Our starting design is an antibody Fv that sits on its target mainly through its heavy-chain loops, spanning an exposed loop, a patch of strand and a helix. The target is the uncharacterized FAD-binding protein C1783.01 from Schizosaccharomyces pombe, or possibly one domain of it.

Here is the target: YGIFAAPILDVRVLTNPGAVKRTYNLCLDISKYPLLEGKDWKIGGSFGIMPPNSDAEVLHLAHLLKIPQHELYVTKVLRTNGGRWPTIWGEDKPRCLYTSLYHIFKWCSDFISKPPTKSLIRLLAEHTLNPVEKSVLLALSDFRQDESYCRICTQSCVTLPDILEAFPSCHPPVDHLISALPQLMPRWYSISNDPSLANKRLEMAFTVQEYHSPNGQSRTGICTGFLEDLALAFLKARHDGSLANKKFTVPMFRGVQQNPFAK

And here is the starting design: VH: EVQLVQSGAEVKKPGESLRISCKGSGYTFTEYYMHWVRQAPGQGLEWMGGISPNSGGTGYNQKFKGRVTISADKSISTAYLQWSSLKASDTAMYYCARSYYLGYEQSWFDPWGQGTLVTVSS VL: AIQLTQSPSSLSASVGDRVTITCSATQSLSYMHWYLQKPGQSPQLLIYLGSDRASGVPDRFSGSGSGTDFTLKISRVEAEDVGVYYCMQSLQYPWTFGQGTKVEIK

A model of the two together, with the target as the first chain:
């Protein structure tokens, strides 16, 4: 089965006043998800959510990469020779993809949840014109030592956009960058109800994962931040009386996703 | 119309117990948080704590933790503030106030109850 | 806890005057909420989410600011605007109010 856009039917806030963590319950409409009764959803079972990057992050990355906005959305034909490109549903076999840079950055590339790899930083160094900036990036990517990389990238939760901002002479080719970026991975959640007994409604709870960057900027996990944004937009629409005019969906699926690193 | 109606004024002695109430009407009680705010005579406003009628979960300002209990009965759309042992320093006006949860920084009080004056004198 | 300090603590204005009330926070905020407590009444919401007016609040009231400094303005004060004005933050528990600004109308 492919990714299903499950409508949000209800949001319940589970966060207590004064609590440090924010927790929500989502009620999803899975009535149109094709499942057999004997192999249907069960309480305590699991499902996957495919979290996109936010539009703000995609547009910010495109700006840092000097990608004109009109070219960001151009549909292209990409032929894969196997490996990690295609999407989470892809296989190692070659195939054609009809997609845009926007779609790749939105749904396919993980440029936020983890620090850049040393190999990605090496690519960035190779396309950096300023000699001081280049020498710093080469030092971070040096396989003979980990101290600078661990202190600066790992411990400080540095992202690719953070590096591109800090190193303005870095202009990597977009095609090379896409090949070097990790794939966005689904996040797995437990079903908290029996959807067959609840008119094909799926309930799930989640807690927002938070962390702070070295400059004190608050950041959330990709999936729980995405889910919180949807939950808050739903709650705002309910409060404003505009809920009937809006539709909020969660991209979800049931079944085994092929992970390119699973074997 | 959305309304919060509080119980009437109370005169008590130190050491006595007290429970005051706040009844909400004109809205879905369980969709909103209920909070208690204190205003000592001639003083400003001080958040005491709140409750989620959905979960029954409570949170307290550290200043009042262990001194008051906040509860709700969603079947009658009513929230409560309770003391087991009043002090003279508890003399104040107590307001209930409703908030809608929109998350981080995006919560405010609307409406407020009319207030309950609690006087504790020895 | 985040401390909110209002300035001035009190003021006296004539009808038609422009009134400005400031609220300074000990930590950076995105939004400030404002309440008016008229004499003998409970507080009422004026401004939420920094700049949004509550239902029934006249357009002479406006809120602005970001970071640590926030402002409530009354463009043309009316006699009914008398009372104590409070700012409030809801970023961090415990939620806190400013100490209040008393506005008297001549």
């Amino acid at each position: 089965y492919g990714i299903f856009a499950a409508p949000i039917l209800d949001v319940r806030v589970l966060t207590n006043p004064g609590a440090v963590k924010r927790t929500y319950n989502l009620c999803l409409d899975i009535s149109k998800y094709p499942l057999l009764e004997g192999k249907d959803w069960k309480i305590g079972g699991s499902f996957g959510i495919m979290p996109p990057n936010s539009d703000a992050e995609v547009l910010h990355l495109a700006h840092l990469l000097k990608i004109p906005q009109h070219e960001l959305y151009v549909t292209k034909v990409l032929r894969t020779n196997g490996g990690r490109w295609p999407t989470i549903w892809g296989e190692d076999k070659p195939r054609c993809l009809y997609t845009s840079l926007y779609h790749i950055f939105k749904w396919c590339s993980d440029f936020i949840s983890k620090p850049p790899t040393k190999s990605l930083i090496r690519l960035l160094a190779e396309h950096t014109l300023n000699p001081v900036e280049k020498s710093v990036l080469l030092a971070l990517s040096d396989f003979r030592q980990d101290e600078s990389y661990c202190r600066i990238c790992t411990q400080s939760c540095v992202t690719l956009p953070d590096i591109l901002e800090a190193f303005p002479s870095c202009h990597p080719p977009v095609d090379h960058l896409i090949s070097a970026l990790p794939q966005l991975m689904p996040r797995w959640y437990s079903i908290s109800n029996d959807p067959s007994l609840a008119n094909k409604r799926l309930e799930m709870a989640f807690t927002v994962q938070e962390y702070h960057s070295p400059n004190g900027q608050s950041r959330t996990g990709i999936c729980t931040g995405f889910l919180e944004d949807l939950a808050l937009a739903f709650l705002k629409a309910r409060h404003d009386g505009s809920l009937a005019n809006k539709k909020f969906t969660v991209p979800m699926f049931r079944g085994v996703q092929q992970n390119p690193f699973a074997k | 119309e959305v309304q919060l109606v509080q119980s009437g004024a109370e005169v008590k002695k130190p050491g006595e117990s007290l429970r005051i109430s706040c009844k909400g009407s004109g809205y879905t009680f369980t969709e909103y948080y209920m909070h208690w705010v204190r205003q000592a005579p001639g003083q400003g406003l001080e958040w005491m704590g709140g409750i989620s009628p959905n979960s029954g979960g409570t949170g307290y300002n550290q200043k009042f933790k262990g001194r008051v209990t906040i509860s709700a009965d969603k079947s009658i759309s009513t929230a409560y503030l309770q003391w087991s042992s009043l002090k003279a320093s508890d003399t104040a006006m107590y307001y209930c106030a409703r908030s809608y949860y929109l998350g981080y920084e995006q919560s405010w009080f609307d409406p407020w109850g009319q207030g309950t004056l609690v006087t504790v004198s020895s | 806890a985040i401390q909110l300090t209002q300035s001035p603590s009190s003021l006296s204005a004539s009808v038609g005057d422009r009134v400005t009330i400031t609220c300074s926070a000990t930590q950076s905020l995105s939004y400030m909420h404002w309440y008016l407590q008229k004499p003998g009444q409970s507080p009422q919401l004026l401004i939420y989410l920094g700049s949004d007016r509550a239902s029934g609040v006249p357009d002479r009231f406006s809120g602005s600011g970001s970071g640590t400094d926030f402002t409530l303005k009354i463009s043309r004060v009316e006699a009914e605007d008398v009372g104590v004005y409070y700012c409030m933050q809801s970023l961090q528990y415990p939620w806190t109010f400013g100490q209040g600004t008393k506005v008297e109308i001549k």

Every structure and effect on binding here is a computed prediction, presumably a reasonable guess, but never a measurement. Binder residues are marked HC or LC for the heavy or light chain, and numbering runs sequentially along each chain, without an antibody scheme.

At the target's loop, HC Tyr33 rests against Val13 and Pro17 and hydrogen-bonds to the Thr15 backbone, HC Ser55 bonds to Asn16, and LC Tyr93 covers Pro17 and Gly18. HC Tyr101 lies on the strands. Along the target's helix, HC Tyr32, HC Tyr100 and HC Leu102 meet the stretch from Leu235 to His239, while HC Glu31 forms a salt bridge with Arg238.

We begin with HC Tyr101→Leu, and the predicted effect is strongly negative. The tyrosine, in the third heavy-chain loop, lies against target Val13 and Tyr24 and hydrogen-bonds to the latter. Leucine stays hydrophobic but has neither ring nor hydroxyl, and the antibody can no longer be placed reliably. We keep the starting design.

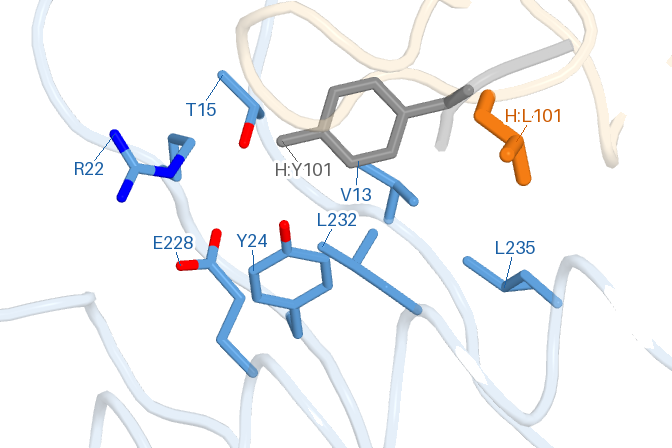
HC Tyr101→Leu near target Val13, Tyr24 and Leu232, with the old side chain gray, the new one orange and target residues blue. Dashes in these pictures mark polar contacts in a single prediction; the text counts only contacts that most of the models share.

Round two is HC Gly59→Asn + HC Tyr101→Asp. Again the predicted effect is strongly negative. HC Gly59, in the second loop, only grazes target Pro17, and the mutant has no dependable pose. Crowding there or a new charge beside target Val13 could be responsible, but we cannot separate the two.

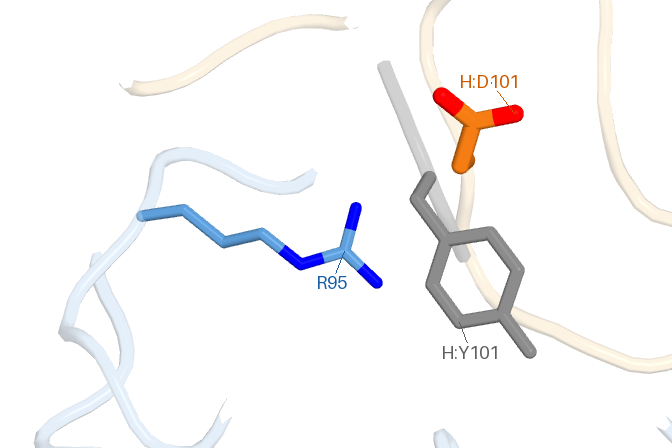
HC Tyr101→Asp with target Arg95, the old binder overlaid on the new pose.

Round three brings HC Tyr101→Asn + LC Leu91→Tyr, with a positive predicted effect. The small asparagine just brushes target Val13 and Thr15, and LC position 91, in the third light-chain loop, makes no lasting contact before or after. But the whole antibody shifts. HC Glu31 lets go of target Arg238, and HC Tyr100 loses its bond to the target Leu235 backbone. In exchange, HC Leu102 reaches target His239, while HC Tyr104 settles on target Leu232 and bonds through its backbone to target Tyr24.

So the ring at HC position 101 is dispensable, apparently when its neighbours can take over. We carry both mutations forward, without knowing which drives the shift.

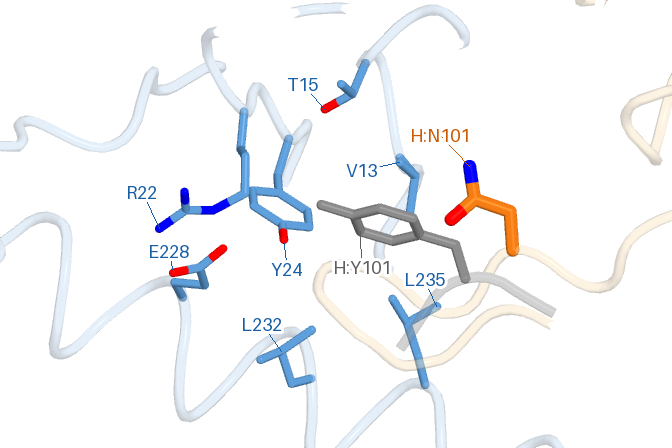
HC Tyr101→Asn among target Val13, Thr15, Tyr24 and Leu232.

From there, round four makes HC Asn101→Asp, and the predicted effect is about neutral. Aspartate, nearly the same shape, still grazes target Val13. HC His35 gains contact with target Pro17 as HC Ser55 loses its bond to target Asn16. The charge seems tolerable in this setting, but asparagine stays.

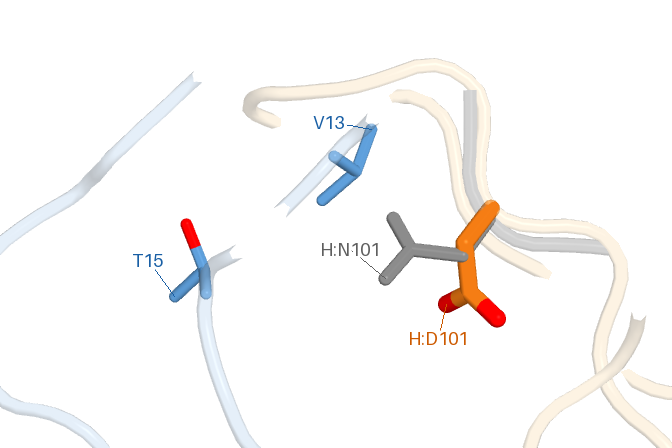
HC Asn101→Asp beside target Val13 and Thr15.

For round five, HC Tyr100→Trp + HC Asn101→Asp + LC Tyr91→Leu, the prediction is strongly negative. HC Tyr100 had been resting on target His239, and now no trustworthy pose emerges. The larger tryptophan may fit poorly against the helix, though the other two mutations could equally be involved.

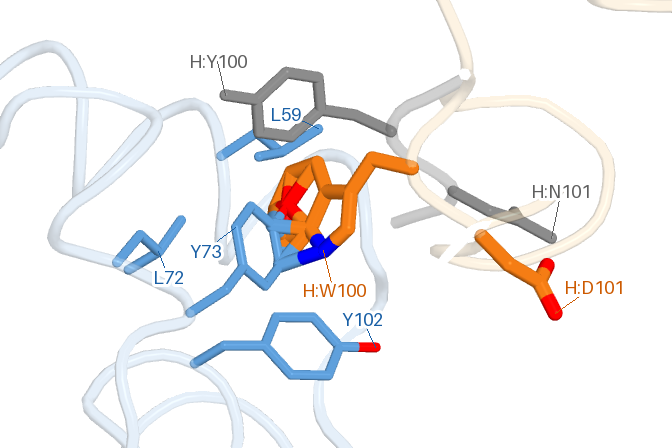
HC Tyr100→Trp + HC Asn101→Asp with target Leu59, Leu72, Tyr73 and Tyr102, the old binder overlaid on the new pose.

Round six tries HC Asn101→Pro + LC Tyr91→Leu and has a large negative predicted effect. The light touch on target Val13 and Thr15 gives way to an uncertain placement. Proline restricts the backbone and removes an amide hydrogen, so it may distort the loop, but it is not tested alone.

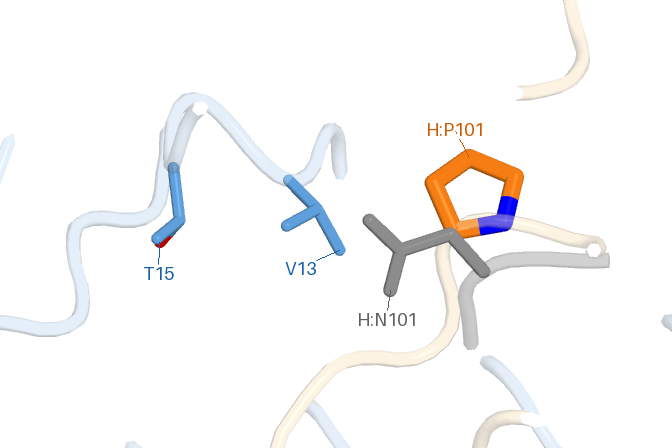
HC Asn101→Pro beside target Val13 and Thr15.

In round seven we have HC Asn101→Asp + HC Glu105→Gly + LC Tyr91→Leu. The predicted effect is sharply negative. HC Glu105 has no stable contact with the target, so direct contacts do not explain why the pose becomes unreliable. Perhaps glycine leaves the loop too flexible.

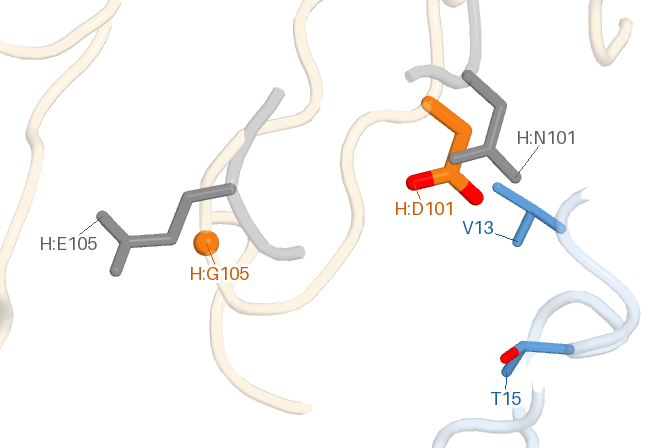
HC Asn101→Asp + HC Glu105→Gly with target Val13 and Thr15.

Round eight, HC Asn101→Asp + HC Gln106→Glu + LC Tyr91→Leu, is also predicted to be strongly negative. HC Gln106 lies against target Leu232 and hydrogen-bonds to its backbone. Charged glutamate cannot donate a hydrogen bond, which might be why no convincing pose remains. Notice, though, that rounds five, seven and eight all pair HC Asp101 with LC Leu91, and that pairing could itself be the trouble. The best design so far still comes from round three.

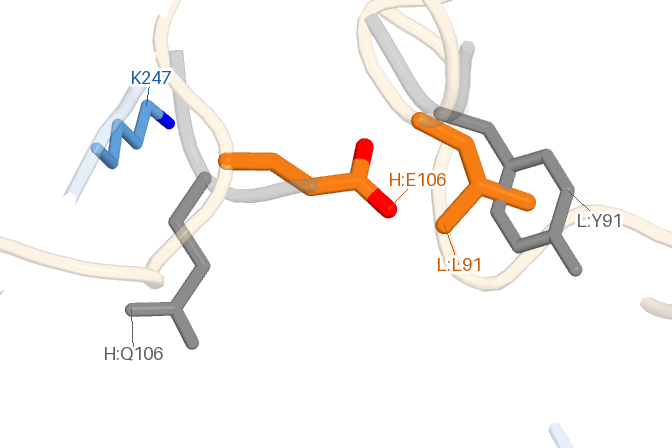
HC Gln106→Glu + LC Tyr91→Leu with target Lys247, the old binder overlaid on the new pose.

Round nine is HC Tyr100→His + LC Tyr91→Leu, and its predicted effect is slightly positive. The smaller histidine only skims target His239, which now hydrogen-bonds to LC Tyr48. Meanwhile HC Gln106 loses its bond to the target Leu232 backbone, so that bond is not essential. LC position 91 stays out of steady contact. This looks like a modest trade along the helix, and we keep it. The best design so far now differs from the start only by HC His100 and HC Asn101.

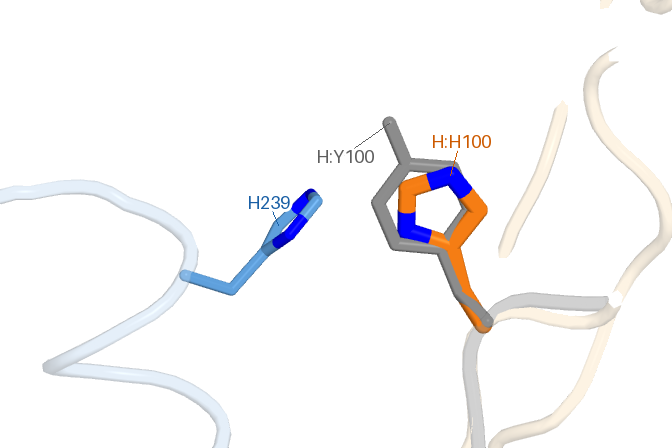
HC Tyr100→His beside target His239.

With LC Ser28→Trp + LC Leu91→Tyr, round ten gives a negative predicted effect. Neither residue at LC position 28, in the first light-chain loop, holds on to the target, and LC Tyr91 merely brushes target Ser218. The heavy chain gains contacts with target Pro17, Glu228 and the Leu232 backbone, but the bond between LC Tyr48 and target His239 disappears.

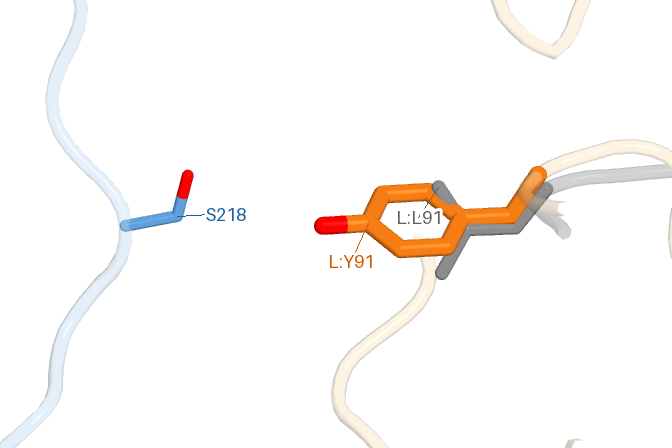
LC Leu91→Tyr beside target Ser218.

Round eleven takes LC Leu91→Tyr alone. Here too the predicted effect is negative. The tyrosine again grazes target Ser218, HC Tyr104 reaches target Glu228, and LC Tyr48 loses its bond. So the setback does not require the tryptophan. In this background, the bulkier ring may nudge the interface without finding a partner for its hydroxyl.

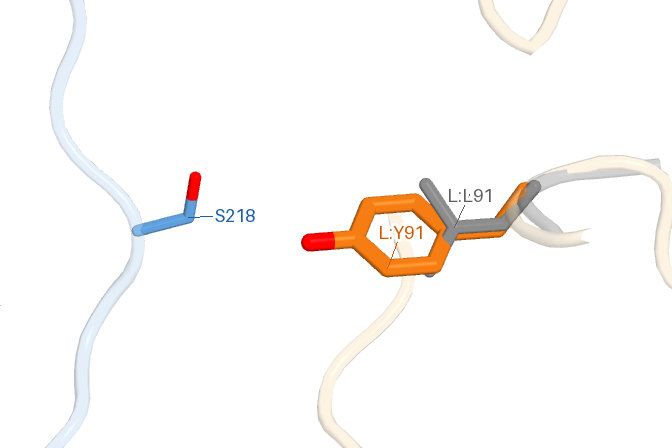
LC Leu91→Tyr, shown with target Ser218.

Round twelve combines HC His100→Tyr + HC Tyr104→Arg + LC Gln27→Arg, for essentially no predicted change. Like the tyrosine before it, HC Arg104 lies against target Arg22 and Leu232 and bonds through its backbone to target Tyr24. It adds packing and a salt bridge with target Glu228, but puts positive charge near target Arg22.

HC Tyr100 rests on target His239 and bonds to it, while LC Tyr48 lets go, and LC Arg27 just reaches target Glu210 and Ser218. Gains and costs presumably cancel, and we stay with round nine.

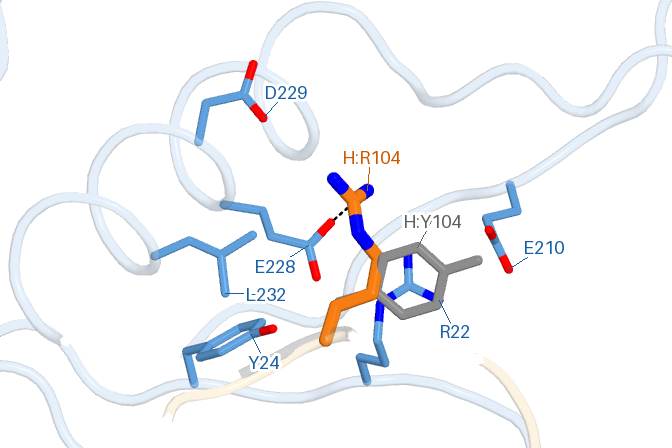
HC Tyr104→Arg among target Arg22, Tyr24, Glu228 and Leu232.

In round thirteen, HC Asn101→Asp + HC Ser107→Asn has a negative predicted effect. Aspartate sits more closely on target Val13, while HC position 107 makes no steady contact either way. Contacts with target Glu228 and the Leu232 backbone appear, and the LC Tyr48 bond goes. Pressing a charge against valine may cost more than the glancing touch of round four, although HC Asn107 could also disturb the loop.

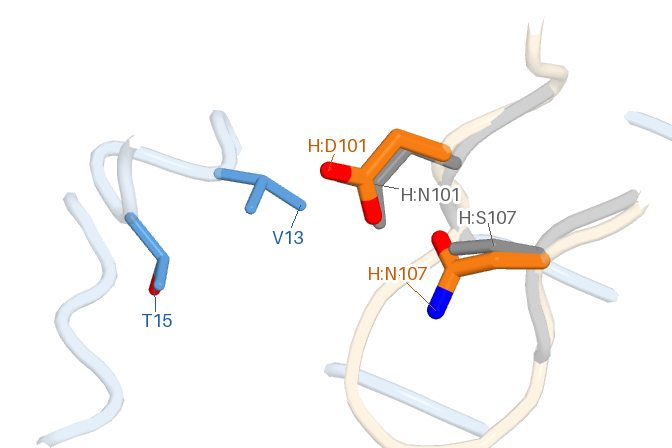
HC Asn101→Asp + HC Ser107→Asn with target Val13 and Thr15.

Round fourteen is LC Tyr93→Leu, and the predicted effect is strongly negative. The tyrosine covers target Pro17 and Gly18, and with leucine the antibody finds no reliable position. Aromatic rings stack well on proline and on the exposed backbone of glycine, so a branched side chain is probably a poor substitute.

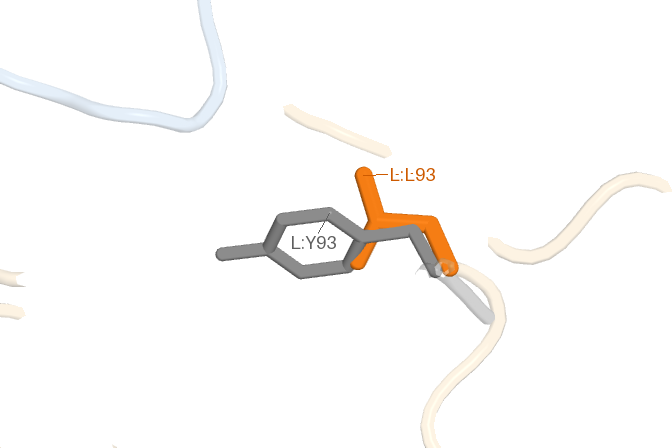
LC Tyr93→Leu, the old binder overlaid on the new pose, with no target residue near enough to draw.

Round fifteen joins HC Tyr104→Arg + LC Ser28→Trp + LC Leu91→Tyr. The predicted effect is positive. HC Arg104 preserves the tyrosine's contacts and again bridges to target Glu228, despite target Arg22 nearby. LC Trp28 grazes target Gln217, and LC Tyr91 now hydrogen-bonds to target Glu210. HC Gln106 regains its bond to the target Leu232 backbone, while LC Tyr48 loses its bond to target His239, so that loss alone cannot explain the earlier setbacks.

We have seen each of these mutations in a neutral or negative round. Their value seems to depend on their company, perhaps because this combination gives both the arginine and the new tyrosine an acidic partner. We keep all three.

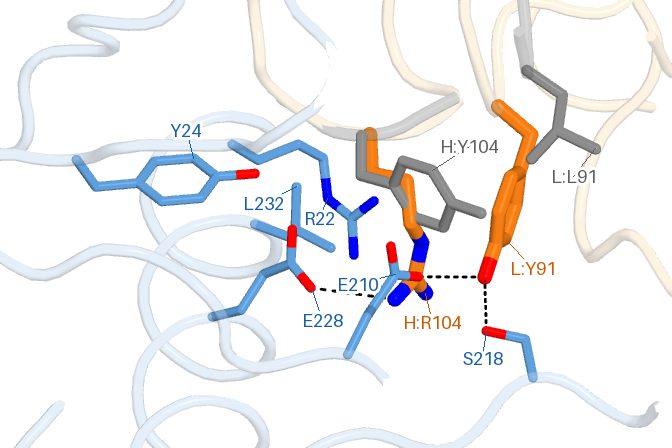
HC Tyr104→Arg + LC Leu91→Tyr among target Arg22, Tyr24, Glu210, Ser218, Glu228 and Leu232.

That makes the overall best design HC Tyr100→His + HC Tyr101→Asn + HC Tyr104→Arg + LC Ser28→Trp + LC Leu91→Tyr. Against the start, the predicted effect is strongly positive, and the interface is modelled with confidence.

Here is its sequence: VH: EVQLVQSGAEVKKPGESLRISCKGSGYTFTEYYMHWVRQAPGQGLEWMGGISPNSGGTGYNQKFKGRVTISADKSISTAYLQWSSLKASDTAMYYCARSHNLGREQSWFDPWGQGTLVTVSS VL: AIQLTQSPSSLSASVGDRVTITCSATQWLSYMHWYLQKPGQSPQLLIYLGSDRASGVPDRFSGSGSGTDFTLKISRVEAEDVGVYYCMQSYQYPWTFGQGTKVEIK

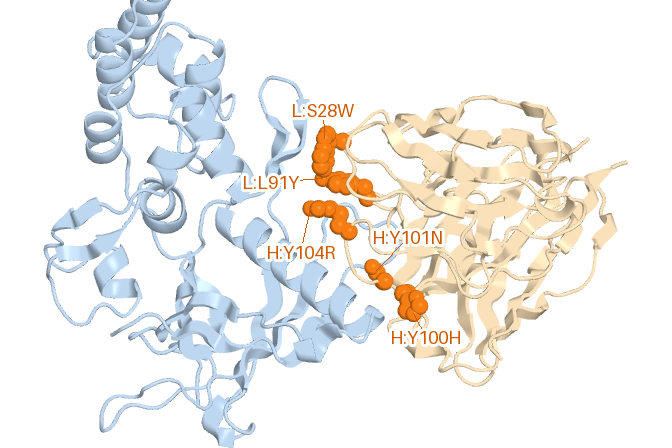
The whole final complex, with the target pale blue, the binder pale orange and side chains that differ from the start as orange spheres.

So what does this target want? On its loop from Thr15 to Gly18, the predictions favor aromatic cover, most clearly from LC Tyr93, alongside HC Tyr33 and hydrogen bonds from HC Ser55 and the HC Gly59 backbone. On its helix they favor largely hydrophobic packing: HC Leu102 on Leu235 and His239, HC Trp108 on His239 and LC Leu49 on Lys236, with the neutral amide of HC Gln106 at Leu232.

Between those patches, they favor a small, neutral asparagine at HC position 101 beside target Val13, in a pose where the backbone of HC position 104 bonds to target Tyr24. HC Arg104 and LC Tyr91 then engage target Glu228 and Glu210, a benefit seen as a package with LC Trp28.

The predictions argue against leucine at LC position 93 or HC position 101, and against adding LC Tyr91 alone to the design with HC His100. More tentatively, since these come only in combinations, they disfavor HC Asn59, HC Trp100, HC Pro101, HC Gly105, HC Glu106, HC Asn107, and HC Asp101 paired with LC Leu91.